Mutating an antibody Fv against a LytTR family transcriptional regulator

The target, a LytTR family transcriptional regulator from an Acidobacteriota bacterium: MRRVLEEVRSAAAPPKYLKRLAVKNASHTFILQTDEIDWIGAAGNYVELHVGRETHLIRERLSHLEQKLDPEKFARVHRSTIVRVERIKTLHPLFNGDYLIVLHTGAKLNASRIYQEKLLSLLTE

The starting Fv, numbered sequentially along each chain: VH: EVKLVESGGGLVKPGGSLKLSCTASGITVRLHEMSWVRQIPEKRLEWVASIDTDGNIYYPDSVKGRFTISRDNVRNILYLQMSSLRSEDTALYYCARRLLFEYWGQGTLVTVSS VL: DIVMTQAAFSNPVTLGTSASISCRSTKSLQRPNQAGSLYWYLQKPGQSPQLLIYQVSNRASGVPDRFSSSGSGTDFTLRISRVEAEDVGVYYCAQDLGVLATFGGGTKLEIK

In silico complex, binder last:
Amino acid sequence: MRRVLEEVRSAAAPPKYLKRLAVKNASHTFILQTDEIDWIGAAGNYVELHVGRETHLIRERLSHLEQKLDPEKFARVHRSTIVRVERIKTLHPLFNGDYLIVLHTGAKLNASRIYQEKLLSLLTE
Amino acid sequence: EVKLVESGGGLVKPGGSLKLSCTASGITVRLHEMSWVRQIPEKRLEWVASIDTDGNIYYPDSVKGRFTISRDNVRNILYLQMSSLRSEDTALYYCARRLLFEYWGQGTLVTVSS
Amino acid sequence: DIVMTQAAFSNPVTLGTSASISCRSTKSLQRPNQAGSLYWYLQKPGQSPQLLIYQVSNRASGVPDRFSSSGSGTDFTLRISRVEAEDVGVYYCAQDLGVLATFGGGTKLEIK
């Protein structure tokens, strides 16, 4: 079990949105660029940062992280899930009105009706 | 309305080859992960091939090297080329959409016997 | 490979009563924050499989609410309340967690 928590400030002109996260494991801290993230899942008092086949934990609430992330690049799609929109391979309607998101990594995520309006608007840009 | 229609089944000797077709309407084959699933006479269902929207192809070990899935995106047809056929390949072969395996054709029967 | 195990026959049931069909997998099918990968199908005599339940517990379009499914990890159950004659057939569970999709051997529902 790795426990990680951090944030990092860019030295360039201050961006409106978070570009980097410091992720701490048992032996060291490394810097994760937000554009490496495929999707983010809620996990109690932590969020899971999914990067390819790797999962990193940071102590954060999903709603707080959502506010820090670029809303043109990240969309809340479920009460427990934020997705990076450009990583979506396909989007399929389900019988109950939800959507199934298939990422290029093969991960399958539910997009609930409440959250899908923003996602659909971003896919038409 | 989605409709999948398989064809090309028949009787073939062990070691032989056969090409199955699945003609699709109401669904665009290129835009979905499509699969072949066979039903062995003892009622077992077995997935045997998939092709996804990026063109990646997947097989179980039981048919790898002997079966080839492909598609014709212009004609909207999914294919299964089978070679080195064995008696245990005798089955009803279905075309299906893999998202939920919610669309199936009626199947085409392949019988491998000497 | 994930093996899906079902008994070949359910206990015979009287019309209007309840039936349960069990399915067990050799590996957990639960992945937090991802879509569930357990499905139920009915194959009526002479027909192709039809989807009943997707993602463990969701009914497909047109499936009556007397069908329900529950379970987690490796153990799953399909329940049919008020069994009707049209429910006769073979019920398959399936998993589609990764590259290899696998199906159970099927459970035949019989009416007394």
């Amino acid at each position: 079990m790795r426990r990680v928590l951090e944030e990092v400030r860019s030295a360039a002109a201050p961006p409106k949105y978070l570009k980097r996260l410091a992720v701490k494991n048992a032996s060291h801290t490394f810097i994760l660029q937000t554009d490496e993230i495929d999707w983010i899942g809620a996990a109690g008092n932590y969020v899971e940062l999914h990067v390819g086949r790797e999962t990193h934990l940071i102590r954060e609430r999903l709603s707080h992280l959502e506010q820090k992330l670029d809303p043109e690049k990240f969309a809340r799609v479920h009460r427990s899930t934020i997705v990076r929109v450009e990583r979506i391979k396909t989007l399929h309607p389900l019988f109950n009105g939800d959507y199934l998101i298939v990422l290029h990594t093969g991960a399958k995520l539910n997009a609930s009706r409440i959250y899908q309006e923003k996602l659909l608007s971003l896919l038409t840009e | 309305e989605v409709k999948l229609v398989e064809s090309g089944g028949g009787l073939v000797k062990p070691g032989g080859s056969l090409k199955l077709s699945c003609t699709a309407s109401g669904i665009t084959v290129r835009l979905h992960e499509m699969s072949w699933v066979r039903q062995i006479p003892e009622k077992r269902l077995e997935w045997v091939a998939s092709i996804d929207t990026d063109g990646n192809i997947y097989y179980p070990d039981s048919v790898k090297g002997r079966f080839t899935i492909s598609r014709d995106n212009v004609r909207n047809i999914l294919y299964l080329q089978m070679s080195s056929l064995r008696s245990e390949d005798t089955a009803l072969y279905y075309c299906a959409r893999r998202l939920l395996f919610e669309y199936w054709g009626q199947g085409t029967l392949v019988t491998v016997s000497s | 490979d994930i093996v899906m195990t079902q008994a070949a026959f359910s206990n015979p049931v009287t019309l209007g009563t309840s039936a349960s069909i069990s399915c067990r997998s050799t590996k957990s099918l639960q992945r937090p924050n991802q879509a569930g990968s357990l499905y139920w199908y009915l194959q009526k005599p002479g027909q192709s499989p039809q989807l009943l339940i997707y993602q463990v517990s969701n009914r497909a379009s047109g499936v009556p609410d007397r069908f329900s499914s529950s379970g987690s990890g490796t153990d799953f159950t399909l329940r049919i309340s008020r069994v009707e004659a049209e429910d006769v057939g073979v019920y398959y569970c399936a998993q589609d967690l990764g590259v290899l999709a696998t199906f159970g051997g099927g459970t035949k529902l019989e009416i007394k």

All structures here, and all gains, losses and neutral effects, are computational estimates rather than measurements.

Trial 1. What would you expect VH E102->D, in CDR-H3, to do to the strength of binding?

Prediction: Probably strengthen it, and this becomes the parent sequence. The glutamate lies against the target's F95, which the shorter aspartate only grazes. VH L100 also leaves F95 and VL Y54 loses one hydrogen bond to target N96, while VL D96 gains a backbone hydrogen bond to target K108. Withdrawing a charge from an aromatic face may help, though the contacts give no clear explanation.

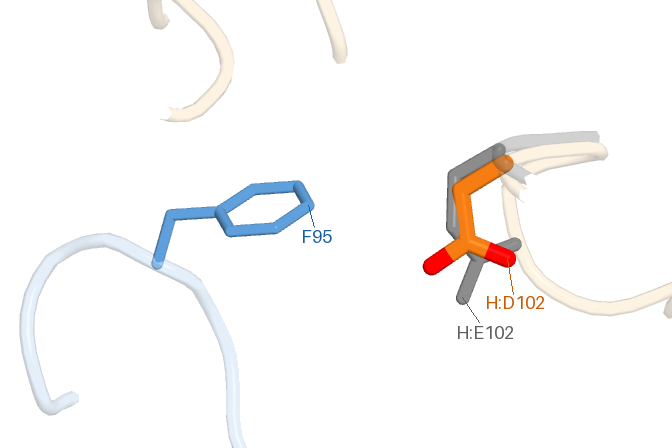
VH E102->D beside target F95, with the old side chain gray, the new one orange and target residues blue. The close-ups each come from a single predicted structure, whose polar contacts are dashed; some don't hold up in repeat predictions, and the text doesn't count them.

Trial 2. Is it true that VL P32->R, in CDR-L1, would leave binding unaffected?

Prediction: No, binding would rise, and the mutation is carried forward. Proline only brushes the target's W39 and E48. Arginine reaches target A43 and forms a salt bridge with E48, which apparently outweighs the hydrogen bond that VL N33 stops making to that acid.

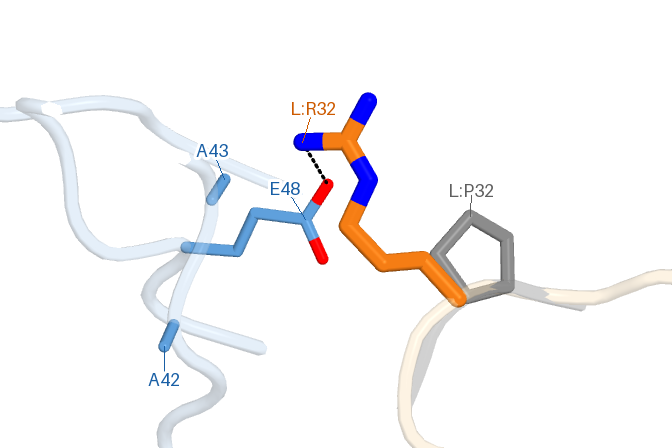
VL P32->R with target A42, A43 and E48.

Trial 3. Say whether VL S61->V, in CDR-L2, hurts or helps binding.

Prediction: It hurts badly, so the parent sequence stands. Both residues lie against the target's F95, and the contacts do not explain the drop. Valine's branching next to the backbone may suit this loop poorly.

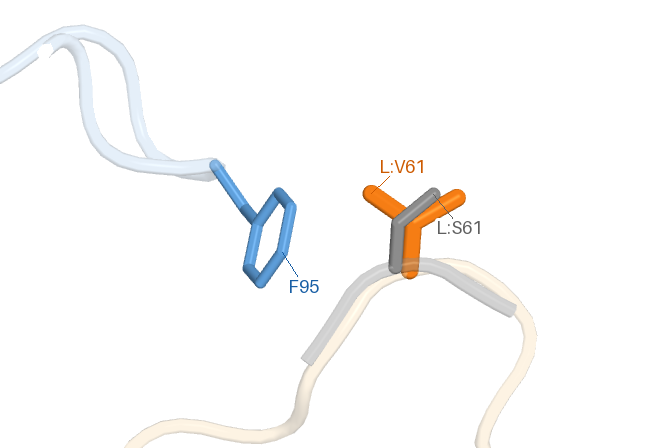
VL S61->V beside target F95.

Trial 4. Say what VL A35->V, in CDR-L1, does to the interaction.

Prediction: It loosens the interaction and is dropped. Alanine rests on the target's K108, and their backbones share a hydrogen bond. Valine keeps both contacts and also reaches target L100, L109 and N110, but VL Q55 loses its hydrogen bond to N110. The extra bulk seems to crowd this site.

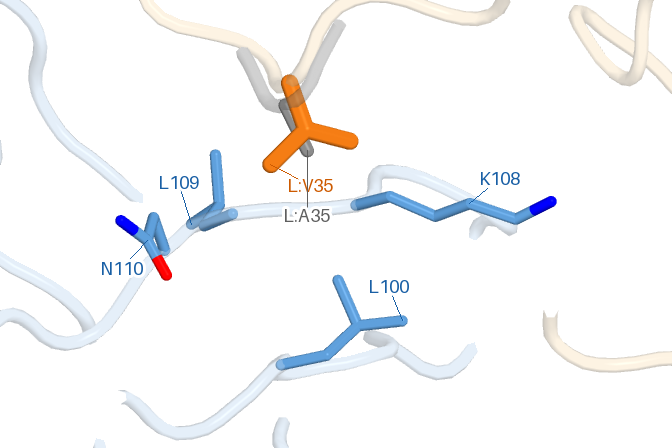
VL A35->V among target L100, K108, L109 and N110.

Trial 5. What effect, if any, would you expect from VL A35->P?

Prediction: Probably much weaker binding, so alanine stays. Proline touches the target's N110 but gives up K108, backbone hydrogen bond included. VL N33 and Q34 leave target W39, and new contacts from VL R31 and N33 evidently fail to compensate. Proline restricts the backbone and has no amide hydrogen, and either could upset the pairing with the target's strand.

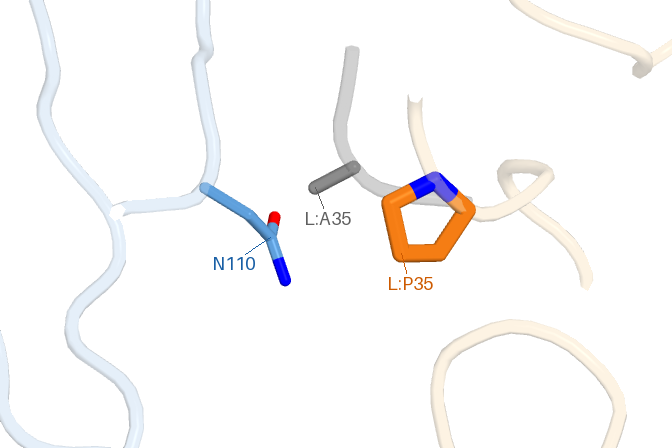
VL A35->P near target N110, with the old binder laid onto the new pose.

Trial 6. Would VH N56->D in CDR-H2, together with VH L99->I in CDR-H3, leave binding unchanged?

Prediction: No, binding would rise, and both mutations join the parent sequence. VH position 56 has no lasting target contact either way. Leucine touches the target's H92, L100 and V102, and isoleucine only H92. VL G98 gains a backbone hydrogen bond to target K108, although VH R98 brings its own positive charge near that lysine. The contacts leave the gain unclear, and neither mutation can be credited alone.

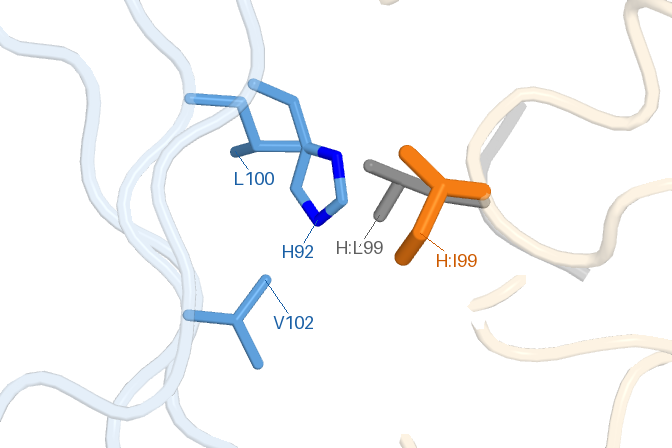
VH L99->I with target H92, L100 and V102.

Trial 7. Does combining VH D54->Y, in CDR-H2, with VL A35->P hurt or help?

Prediction: It hurts, and neither is kept. Tyrosine preserves the aspartate's contact with the target's K89 and adds H104. Proline again forfeits the backbone bond to target K108, lying against L109 and N110 instead. Trial 5 makes proline the likelier cause, but tyrosine's own effect is not isolated here.

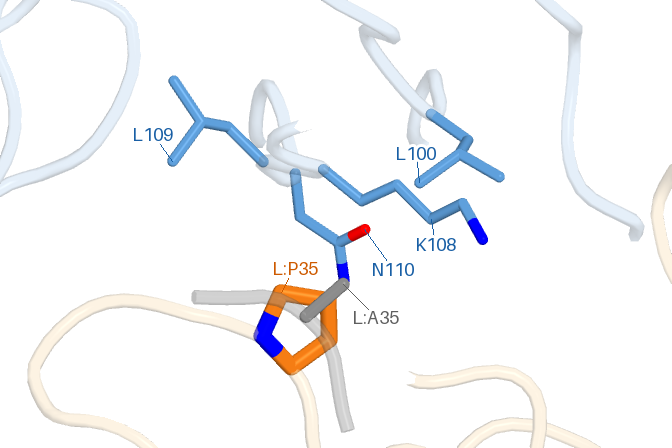
VL A35->P among target L100, K108, L109 and N110.

Trial 8. What does VL S37->M, in CDR-L1, do to the interaction?

Prediction: It loosens it greatly and is discarded. Serine makes no persistent target contact, whereas methionine reaches the target's L100, K108 and L109. VL R31 and VH I99 gain contacts, but VL N33 leaves target W39 and G41, and VH D54 leaves K89. The long side chain may wedge the loop out of place.

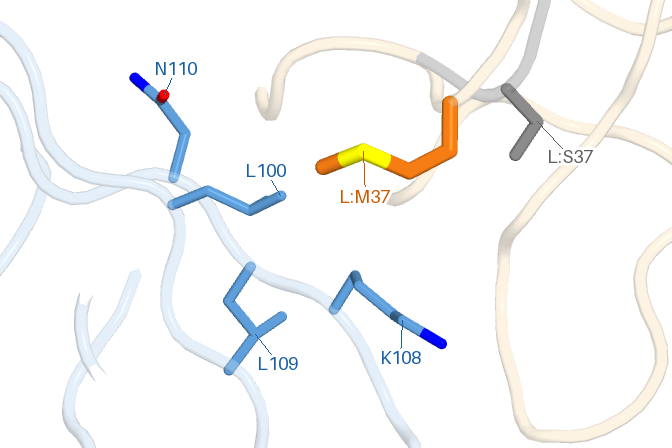
VL S37->M among target L100, K108, L109 and N110.

Trial 9. How would you expect VH E33->Y, in CDR-H1, to affect binding?

Prediction: Probably weaken it sharply, so glutamate stays. Neither residue holds a contact with the target, and losing the one between VL N33 and target T81 hardly explains so large a drop. The cause may lie within the antibody.

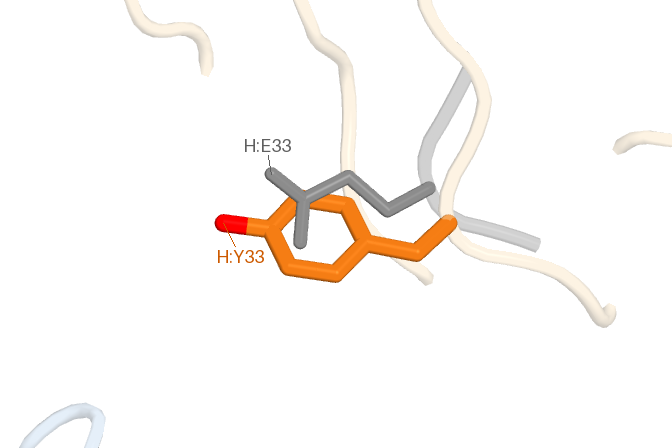
VH E33->Y, with no target residue close enough to draw.

Trial 10. Is it true that VL A35->P alone would make no difference to the current parent sequence?

Prediction: No, binding would drop steeply, and the mutation is set aside. Proline once more trades the target's K108 for N110, and VL N33 leaves target W39 and G41. New contacts with target S80 and T81 evidently do not repair this. The milder loss in trial 7 hints that VH Y54 offsets some of the damage.

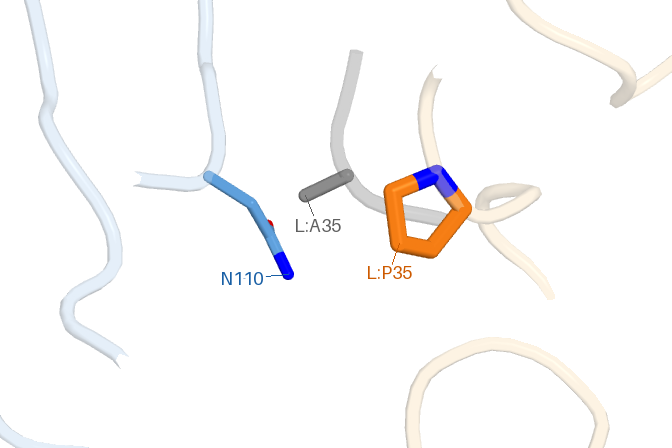
VL A35->P and target N110, with the old binder overlaid on the new pose.

Trial 11. Say whether VH I99->Q helps or hurts.

Prediction: It hurts, so isoleucine remains. Glutamine still touches the target's H92, but VL G98 loses its bond to target K108 and VL N33 leaves T81. A polar amide may be a poor match for a site near the target's nonpolar L100 and V102.

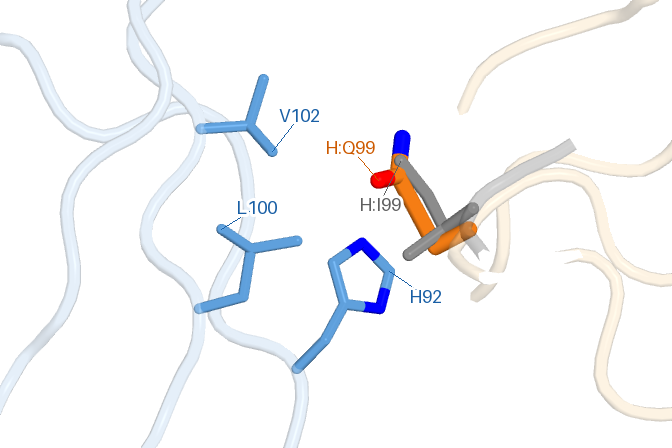
VH I99->Q with target H92, L100 and V102.

Trial 12. Say what VH I99->V plus VL S61->H does to the interaction.

Prediction: Nothing notable, and the parent sequence is retained. Valine keeps the contact with the target's H92 and histidine the one with F95, while VH D54 leaves target K89. Both mutations appear tolerated, unless their effects cancel. Histidine is larger than valine, so size alone is unlikely to explain trial 3.

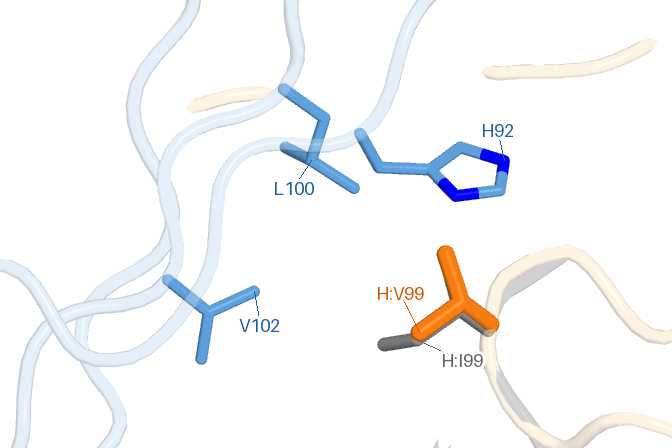
VH I99->V with target H92, L100 and V102.

Trial 13. What would you expect of the framework mutation VL Y54->W?

Prediction: Probably far weaker binding, so tyrosine stays. Tyrosine lies against the target's L94 and F95 and hydrogen bonds to the backbone of N96. Tryptophan touches all three but loses the bond, and VL A60 comes away from F95. This suggests that both the hydroxyl and the smaller ring matter.

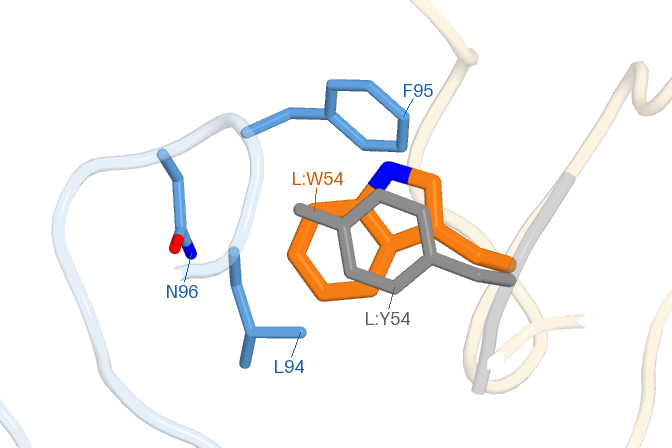
VL Y54->W against target L94, F95 and N96.

Trial 14. Would VL G98->D, in CDR-L3, leave binding unaffected?

Prediction: Yes, essentially, and it is not adopted. Glycine's backbone hydrogen bonds to the target's K108, while aspartate hardly meets that lysine and forms no salt bridge. The bond seems dispensable, or else the nearby negative charge makes up for it.

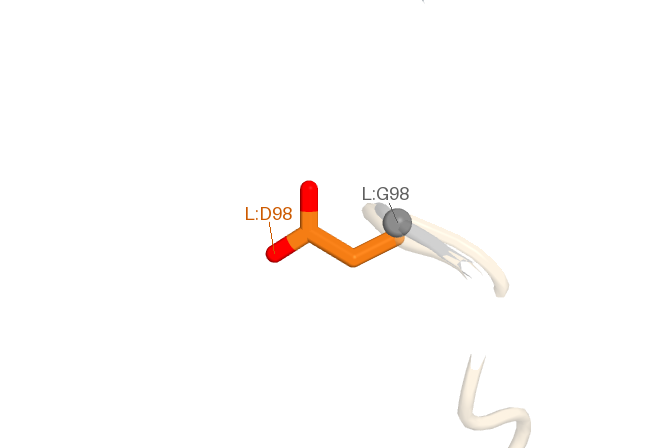
VL G98->D, with no target residue near enough to be shown.

Trial 15. Does VH D54->E with VL R59->A, in CDR-L2, hurt or help?

Prediction: Neither, and the parent sequence stays. The longer glutamate keeps the contact with the target's K89 and adds a hydrogen bond to H104. Alanine gives up arginine's glancing contact with target F95, and VL G98 loses its bond to target K108. These small changes may balance out.

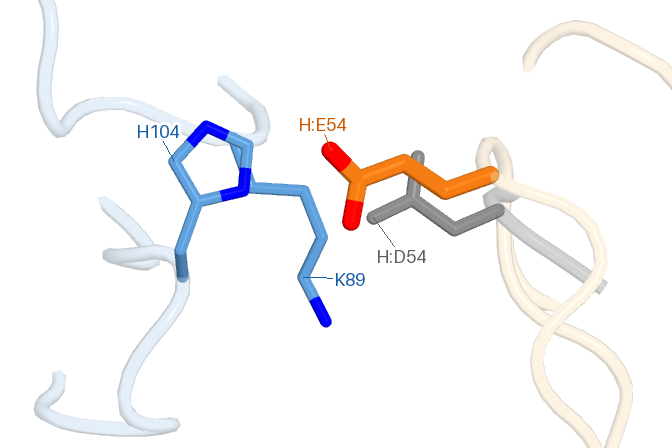
VH D54->E with target K89 and H104.

Trial 16. What do VL A35->P and VL S37->M together do to the interaction?

Prediction: They loosen it severely, and neither is kept. Proline swaps the target's K108 for N110, methionine reaches target L100, K108 and L109, and the Fv shifts on the target. VL N33 loses target W39, G41 and its hydrogen bond to the A42 backbone. Each mutation is unfavorable alone, and neither rescues the other.

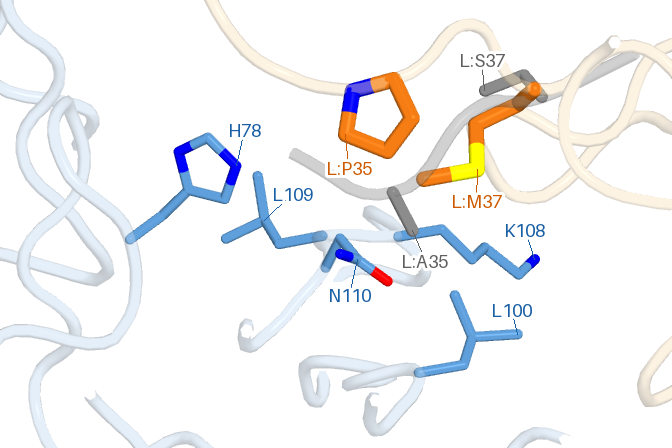
VL A35->P and S37->M with target H78, L100, K108, L109 and N110, the old binder laid onto the new pose.

The best design overall comes from trial 6 and carries VH N56->D, L99->I and E102->D with VL P32->R. It is predicted to bind far better than the starting Fv, with a confidently modelled interface.

Its sequence: VH: EVKLVESGGGLVKPGGSLKLSCTASGITVRLHEMSWVRQIPEKRLEWVASIDTDGDIYYPDSVKGRFTISRDNVRNILYLQMSSLRSEDTALYYCARRILFDYWGQGTLVTVSS VL: DIVMTQAAFSNPVTLGTSASISCRSTKSLQRRNQAGSLYWYLQKPGQSPQLLIYQVSNRASGVPDRFSSSGSGTDFTLRISRVEAEDVGVYYCAQDLGVLATFGGGTKLEIK

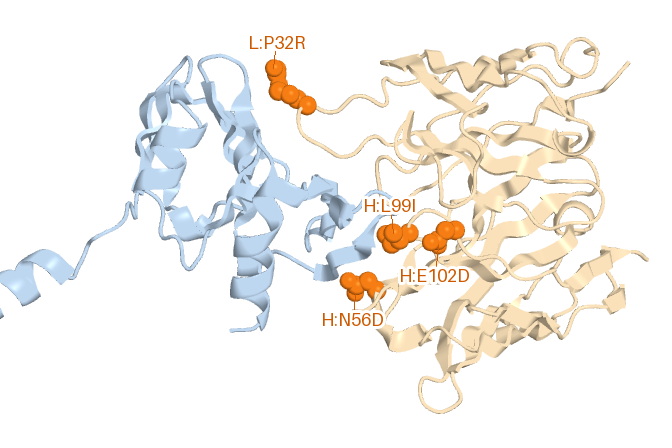
The whole final complex, with the target pale blue, the binder pale orange and side chains that differ from the start as orange spheres.

Against this target, the predictions favor a closely fitted CDR-L1: arginine at VL 32 to pair with target E48, VL N33 against target W39 and G41, and alanine at VL 35, bonded backbone to backbone with target K108. That lysine also forms a salt bridge with VL D96. Around target L94, F95 and N96, they favor tyrosine at VL 54, serine or possibly histidine at VL 61, and aspartate over glutamate at VH 102. Target H92 appears to suit an aliphatic residue such as isoleucine at VH 99, and the models keep VH D52 paired with target K89, although that position is untested.

The predictions disfavor proline or valine at VL 35, methionine at VL 37, tryptophan at VL 54, valine at VL 61, glutamine at VH 99 and tyrosine at VH 33. Bulkier residues that touch more of the target repeatedly fare worse in the models when they disturb contacts already in place.